User: What chemical problem does this site on a bacterial OmpA family protein pose for an antibody Fv?

Model: A helical face mixes nonpolar side chains and exposed backbone with charged groups, beside a strand and a loop. A binder has to cover the greasy parts without stranding polar atoms. All structures and binding changes here come from computation, with no measurement to confirm them.

User: Here is the target: MTVNGYSDNGGGEGINFPLSVQRATTVADFLAAQGVARDHITARGYGSANPIASNDTPEGRAKNRRVEIVVS

And the starting Fv: VH: DVQLQESGPSLVKPSQTLSLTCSVTGDSVTSGYWSWIRKFPGNRLEYMGFVPHAGNPNYNPSLKSRISITRDTSKNQYYLDLNSVTTEDTATYYCANYNENYWGQGTLVTVSA VL: DIVLTQSPATLSVTPGNSVSLSCRASQSVKDFLHWYQQKSHESPRLLIKYASKLASGIPSRFSGSGSGTDFTLSINSVETEDFGMYFCQQFFSDNYTFGGGTKLEIK

Modelled complex:
Amino acid sequence: MTVNGYSDNGGGEGINFPLSVQRATTVADFLAAQGVARDHITARGYGSANPIASNDTPEGRAKNRRVEIVVS
Amino acid sequence: DVQLQESGPSLVKPSQTLSLTCSVTGDSVTSGYWSWIRKFPGNRLEYMGFVPHAGNPNYNPSLKSRISITRDTSKNQYYLDLNSVTTEDTATYYCANYNENYWGQGTLVTVSA
Amino acid sequence: DIVLTQSPATLSVTPGNSVSLSCRASQSVKDFLHWYQQKSHESPRLLIKYASKLASGIPSRFSGSGSGTDFTLSINSVETEDFGMYFCQQFFSDNYTFGGGTKLEIK
């Protein structure tokens, strides 16, 4: 499975990418603690890519600060 | 089993452009962080920049006026261009993927007349 | 730029003893700090992620602690394969920076 982390666009991409990686890793570690084999989980950060809402509003930015889990 | 490999000239003359290629296998350059780091004589490491899957590259401000990091998704490669080099740019250059923490083996580039 | 100061510059140790390496940041980087090892003629290897998280495949004798400005890499019972350079790196700002390194050498 893949755990994809995202940020809003509130910082430069140098900040956004590590933040998104940390977000994904936190969820991956949680899944491993729930019994998923850790070597079956890939955690990736995408920074501010693929917004699902407007980055121009606080509400939109909050929706973009997310993790997506893709089972494959 | 992501692998990164640097290629390019080992000798560049002052004032020329240093151009390096990172060839990636086992992952796509459209995914994650694809960066360049260099190590100077005396073991000082310097982050140069990265190209994201989308959006603008992030560059070290000290290099911003002369650095370009680009990619070719059809070849699964990304590139470093460093303009107007001086002897102070002599270093071992590494390409790296921060998401998986894979590094190339490094390539020494000497800038000399 | 955020300056990372590593100390000592060189650390001599007999295998089997434990050591601690220091990294001090000029301003808070929270936990956005990595530790790398680089042996002669090798690429850097990530040891510790986000100040305290052991990287995949790294022996448990390595550990990291600290947050904000003061960080420590600890090696419990140093082995002969551990000699080499150790670097800290911050990625809290848009301009990532490395410390100057600590050389771990045999006493």

Numbering is sequential along each chain. Binder residues are marked heavy or light, and all others are the target's. What does heavy F50Q do? The phenylalanine rests against Glu13, Gly14 and Phe17.

Model: Predicted binding is weaker, and no reliable pose emerges. A flexible amide probably covers this patch less well than a flat ring.

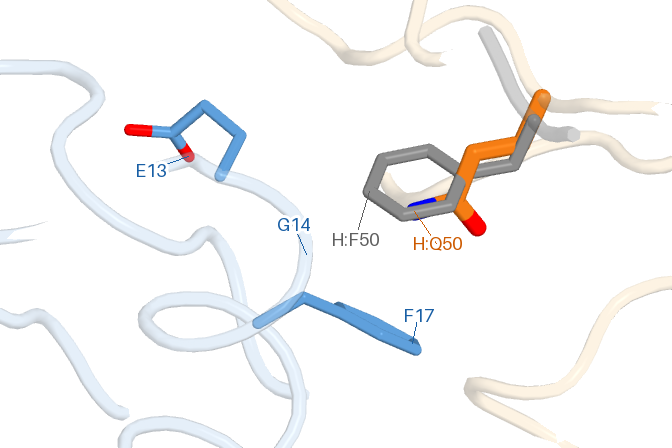
Heavy F50Q near Glu13, Gly14 and Phe17, with the old side chain gray, the new one orange and the target blue. Only one of the repeated predictions is pictured each time, with dashes for its possible hydrogen bonds; the description keeps to bonds found in a majority of the models.

User: And heavy P52K? That proline lies against Phe17.

Model: The predicted effect is negative, with an uncertain pose. Lysine may lose proline's stiffening of the loop while putting charge beside a nonpolar ring.

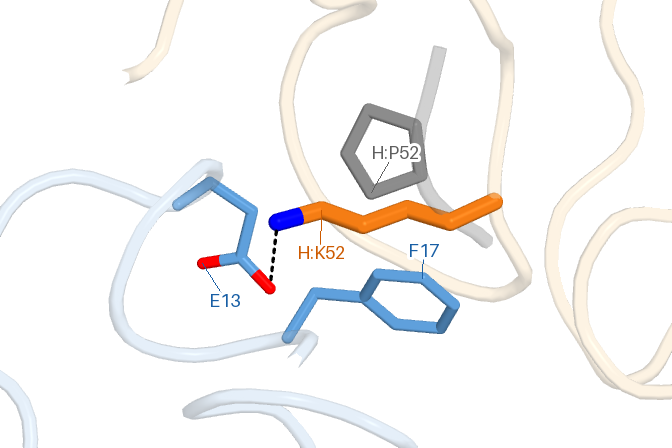
Heavy P52K near Glu13 and Phe17.

User: What about heavy Y33D + heavy F50Y? Both original rings meet Phe17, and heavy Phe50 also covers Glu13 and Gly14.

Model: This candidate is predicted to bind worse and cannot be placed reliably. Aspartate could be repelled by Glu13, or the added hydroxyl could fit poorly.

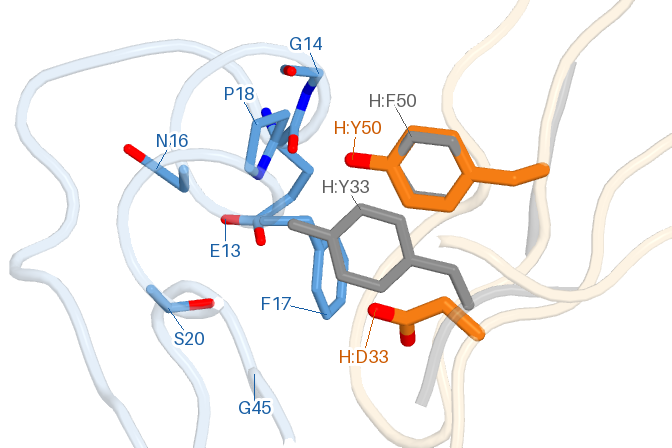
Heavy Y33D + heavy F50Y overlaid on the earlier pose, near Glu13, Gly14 and Phe17.

User: How does heavy F50R fare, replacing the same ring over Glu13, Gly14 and Phe17?

Model: It gives a predicted loss and no dependable pose. Arginine could in principle pair with Glu13, but this result and glutamine's suggest that ring packing matters more.

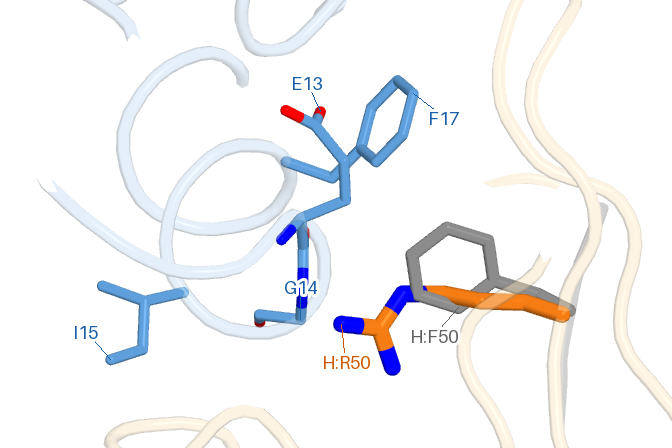
Heavy F50R near Glu13, Gly14, Ile15 and Phe17.

User: What of light Y96N? The tyrosine hydrogen-bonds to the Gly14 backbone and leans on Gly14 and Pro18.

Model: Predicted binding is reduced, and the placement is unclear. Asparagine is probably too short to supply both that bond and that cover.

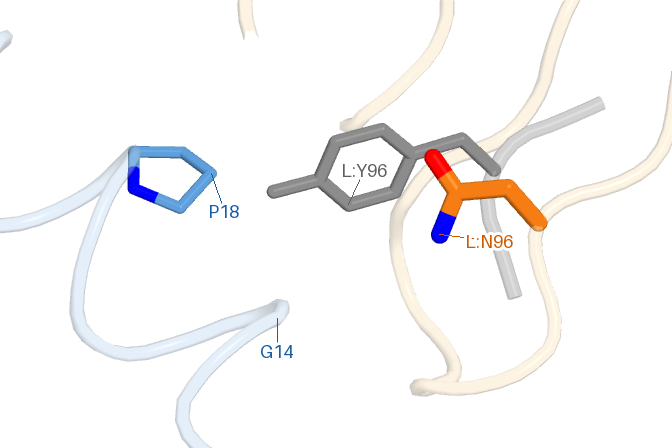
Light Y96N near Gly14 and Pro18.

User: Consider heavy G32T + light D31Q. The glycine grazes Gly45 and Tyr46, and the aspartate hydrogen-bonds to Gln22.

Model: Binding is predicted to be weaker, with the pose unresolved. Threonine may crowd the loop, or the longer glutamine may miss Gln22.

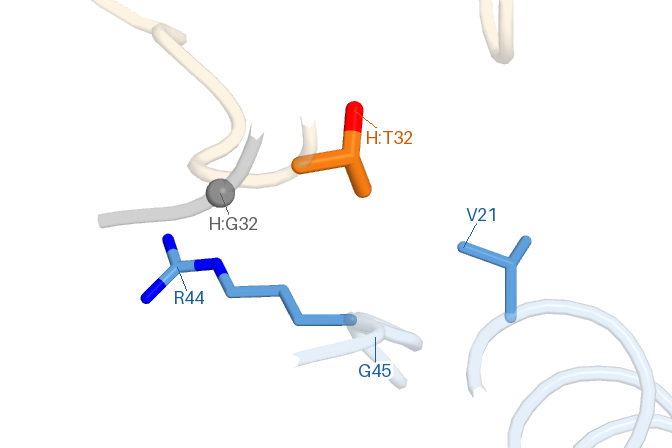
Heavy G32T near Val21, Arg44 and Gly45.

User: And heavy Y98F? This CDR-H3 tyrosine has no persistent target contact.

Model: The predicted effect is positive, so this replaces the start as the incumbent. The phenylalanine meets Phe17, plausibly because a ring without a hydroxyl is easier to bury.

The pose also shifts. Heavy Tyr33 gains hydrogen bonds to Glu13 and the Tyr46 backbone, and heavy Pro52 reaches Glu13. Heavy Asp27 and heavy Ser31 let go of Arg44, and heavy Phe50 leaves Phe17.

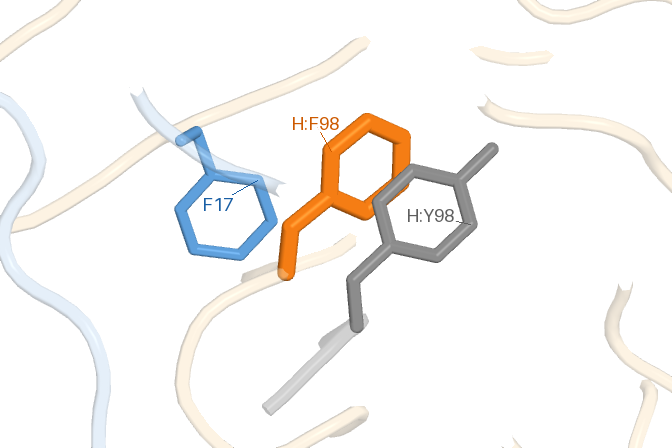
Heavy Y98F beside Phe17.

User: What does heavy F98I + light F91Y do? Those rings touch Phe17 and Pro18, respectively.

Model: Predicted binding is much weaker, without a trustworthy pose. Branched isoleucine may match Phe17 poorly, or the new hydroxyl may lack room; the pair leaves this open.

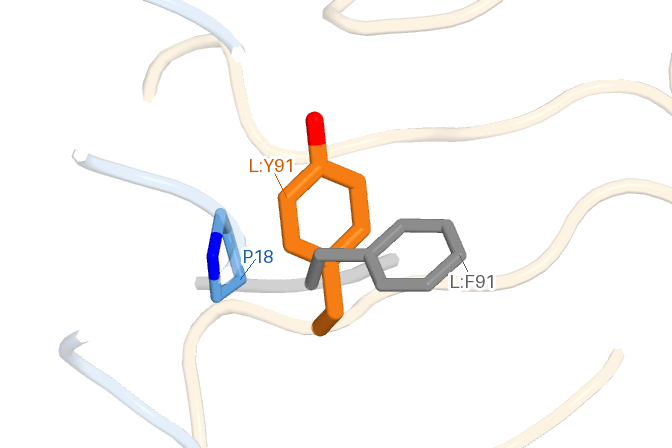
Light F91Y overlaid on the earlier pose, beside Pro18.

User: How about heavy Y33F + light D94E? The tyrosine contacts Glu13, Phe17 and Tyr46, hydrogen-bonding to Glu13 and the backbone of Tyr46 and Gly47. The aspartate sits against Gly14 and Ile15.

Model: This is a predicted loss, and the pose is in doubt. Phenylalanine cannot form the hydroxyl's bonds, a likely cost, though the longer glutamate may contribute.

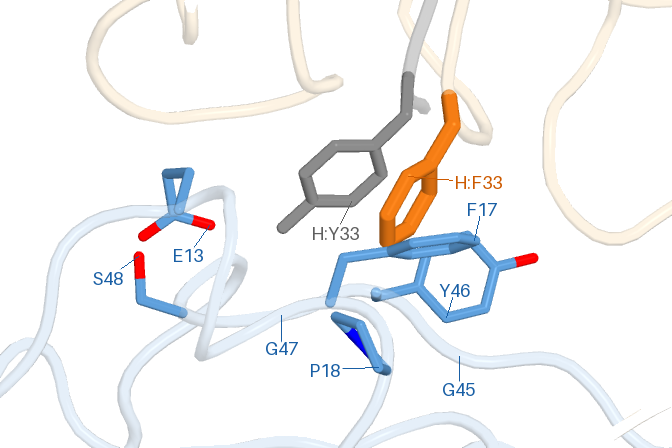
Heavy Y33F overlaid on the earlier pose, near Glu13, Phe17, Tyr46 and Gly47.

User: Take heavy H53Y + light F91N. The histidine hydrogen-bonds to Ser48 and touches Ala49, while the phenylalanine covers Pro18.

Model: The predicted effect is strongly negative, with no settled pose. Tyrosine may be too long for the Ser48 bond, or asparagine too polar for Pro18.

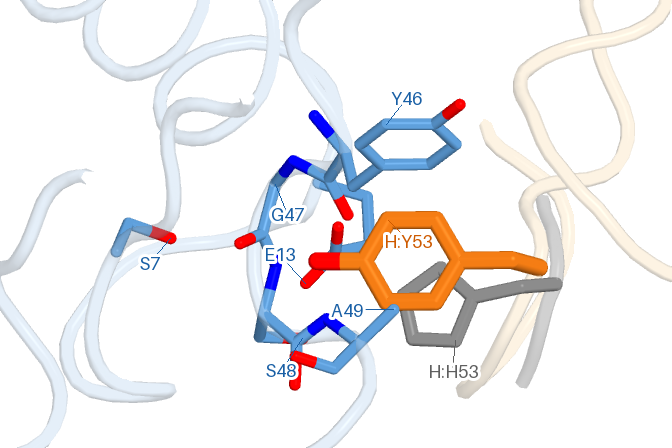
Heavy H53Y overlaid on the earlier pose, near Glu13, Ser48 and Ala49.

User: What about heavy A54N + light F91T? The alanine skims Glu13, and the ring is again the one on Pro18.

Model: Predicted binding is improved, and both swaps enter the incumbent. Threonine keeps the Pro18 contact, perhaps through its methyl group, while asparagine only brushes Glu13 and Ser48. Heavy Asn99 gains contact with Arg44, and light Tyr50 a hydrogen bond to the Gln22 backbone. Neighbors may settle better, but neither swap can be credited alone.

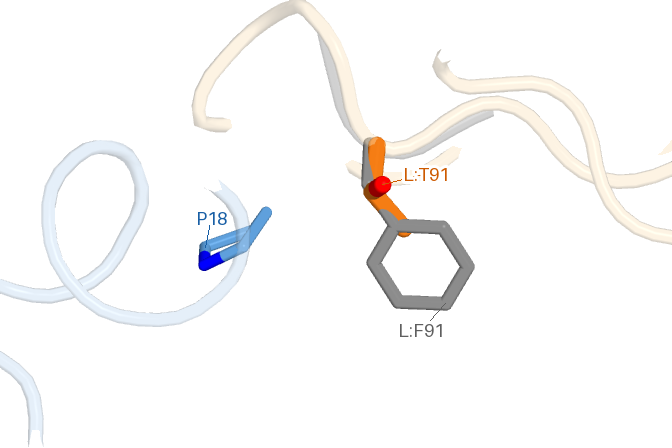
Light F91T beside Pro18.

User: And heavy E100W? The glutamate forms a salt bridge with Arg44.

Model: Predicted binding is essentially unchanged, so the incumbent stays. Tryptophan finds no lasting contact, and heavy Asn99 loses its hold on Phe17, Arg44 and Gly45. Heavy Tyr33 gains packing with Gly47 and heavy Phe98 with Arg44, which may compensate.

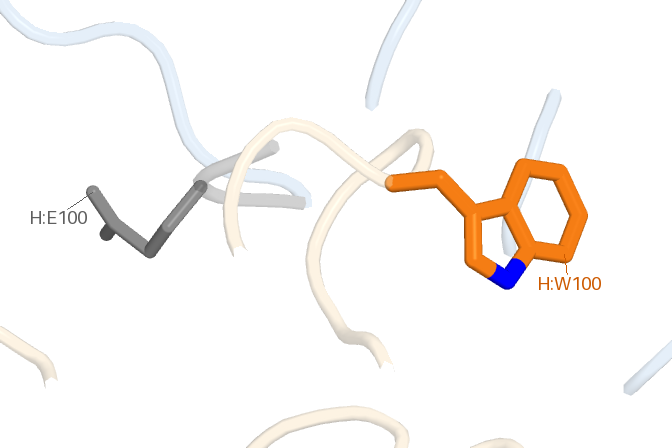
Heavy E100W with the old binder overlaid on the new pose, and no target residue near enough to draw.

User: What comes of heavy N99L + light F92Y? The asparagine touches Phe17 and Arg44 and hydrogen-bonds to the Gly45 backbone. The phenylalanine just grazes Ile15.

Model: A predicted gain makes this the incumbent. Leucine lies across Phe17, Pro18 and Val21, the tyrosine still only grazes Ile15, and light Lys49 gains a hydrogen bond to Thr25. Covering that nonpolar patch plausibly outweighs the lost backbone bond, although leucine's share is not isolated.

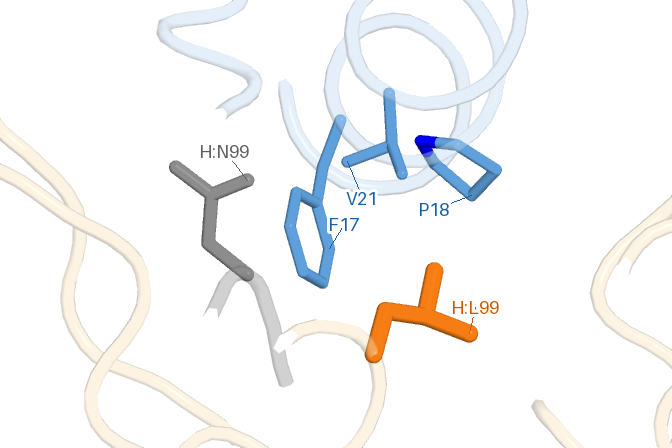
Heavy N99L near Phe17, Pro18 and Val21, with the old binder overlaid on the new pose.

User: How does heavy S31F + light N95G fare? The serine now touches Tyr46, and the asparagine has no regular target contact.

Model: It is predicted to bind far worse. The ring contacts Tyr46, glycine stays clear of the target, and heavy His53 gains packing with Ser48. However, heavy Leu99 leaves Pro18, and light Asp94 leaves Gly14 and Ile15. Glycine may loosen CDR-L3, or the ring may displace the binder.

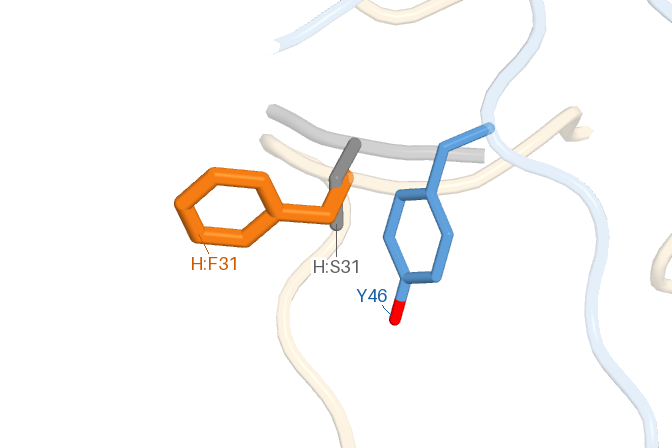
Heavy S31F beside Tyr46.

User: And heavy S31F + heavy N58L? The serine meets Tyr46 and the asparagine Gly14.

Model: The predicted loss is large. The pose shifts, with the ring hardly reaching Tyr46 and the new leucine against Glu13. Heavy Tyr33 loses its Glu13 bond, and heavy Leu99 leaves Phe17 and Pro18. Added bulk at either position may pry the central contacts apart.

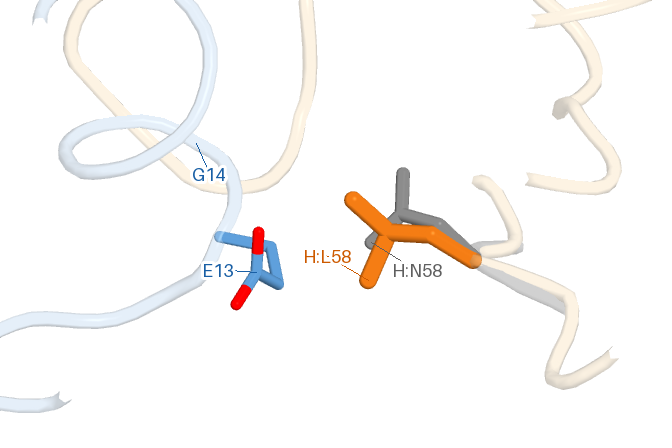
Heavy N58L near Glu13 and Gly14, with the old binder overlaid on the new pose.

User: What of heavy H53P + heavy N58L? The histidine hydrogen-bonds to Glu13 and Ser48 and touches Ala49; the asparagine rests on Gly14.

Model: Predicted binding is sharply reduced, with no credible placement. Proline cannot make histidine's bonds and may bend the loop, but leucine is also suspect, appearing in the previous candidate too.

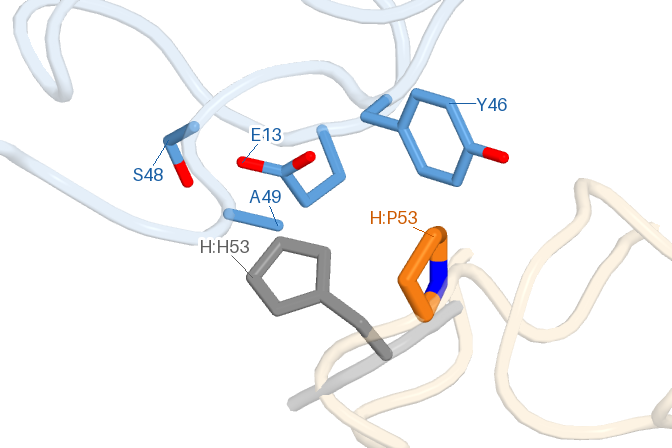
Heavy H53P overlaid on the earlier pose, near Glu13, Ser48 and Ala49.

User: How about heavy N58D + light Y50L? The asparagine touches Gly14. The tyrosine lies on Val21 and Gln22 and hydrogen-bonds to the backbone of Pro18 and Gln22.

Model: The predicted effect is negative. Aspartate scarcely reaches Gly14. The new leucine contacts Val21, Gln22 and Thr25 without the backbone bonds, and heavy Leu99 slips off Pro18. Those missing bonds, or added negative charge near Glu13, could be responsible.

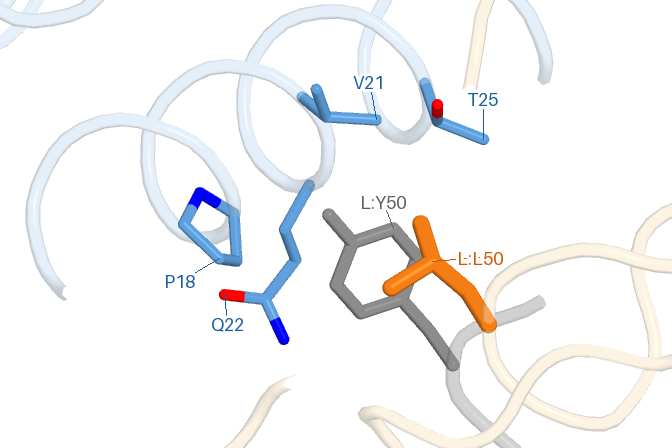
Light Y50L near Pro18, Val21, Gln22 and Thr25.

User: Which design is best overall?

Model: The incumbent, carrying heavy Y98F + heavy A54N + heavy N99L + light F91T + light F92Y. Its predicted binding is far stronger than the start's, and its interface is modelled with confidence.

Its sequence is: VH: DVQLQESGPSLVKPSQTLSLTCSVTGDSVTSGYWSWIRKFPGNRLEYMGFVPHNGNPNYNPSLKSRISITRDTSKNQYYLDLNSVTTEDTATYYCANFLENYWGQGTLVTVSA VL: DIVLTQSPATLSVTPGNSVSLSCRASQSVKDFLHWYQQKSHESPRLLIKYASKLASGIPSRFSGSGSGTDFTLSINSVETEDFGMYFCQQTYSDNYTFGGGTKLEIK

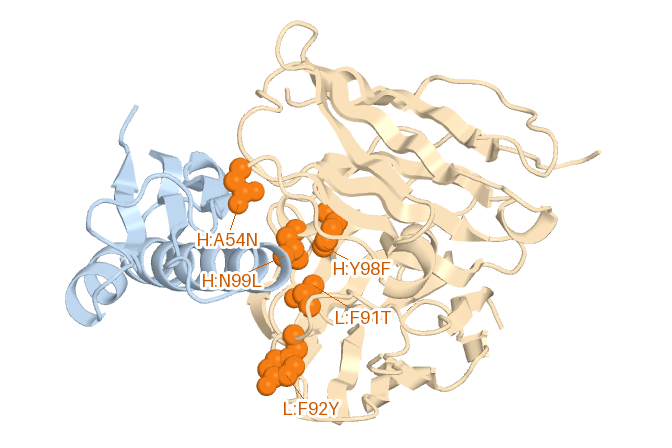
The final complex, with the target pale blue, the binder pale orange and the changed side chains as orange spheres.

User: What does this target want from a binder?

Model: The predictions favor nonpolar cover for Phe17, Pro18 and Val21, here from heavy Phe98 and heavy Leu99, with the smaller threonine sufficient at light 91. They favor keeping heavy Phe50, heavy Pro52 and light Tyr96 around Glu13, Gly14 and Pro18.

Around that core, they appear to favor side chains that both pack and hydrogen-bond: heavy Tyr33 and light Tyr50 reaching target backbone, and heavy His53 reaching Glu13 and Ser48. Light Phe32 covers Pro18, Leu19 and Gln22. At the rim, light Lys53 pairs with Asp29, and heavy Asp27 and heavy Glu100 with Arg44, though the glutamate seems dispensable.

They disfavor glutamine or arginine at heavy 50, lysine at heavy 52 and asparagine at light 96. On the less certain evidence of paired swaps, they also argue against bulky nonpolar residues at heavy 31 and heavy 58, and against removing the hydroxyls that bond to the target's backbone.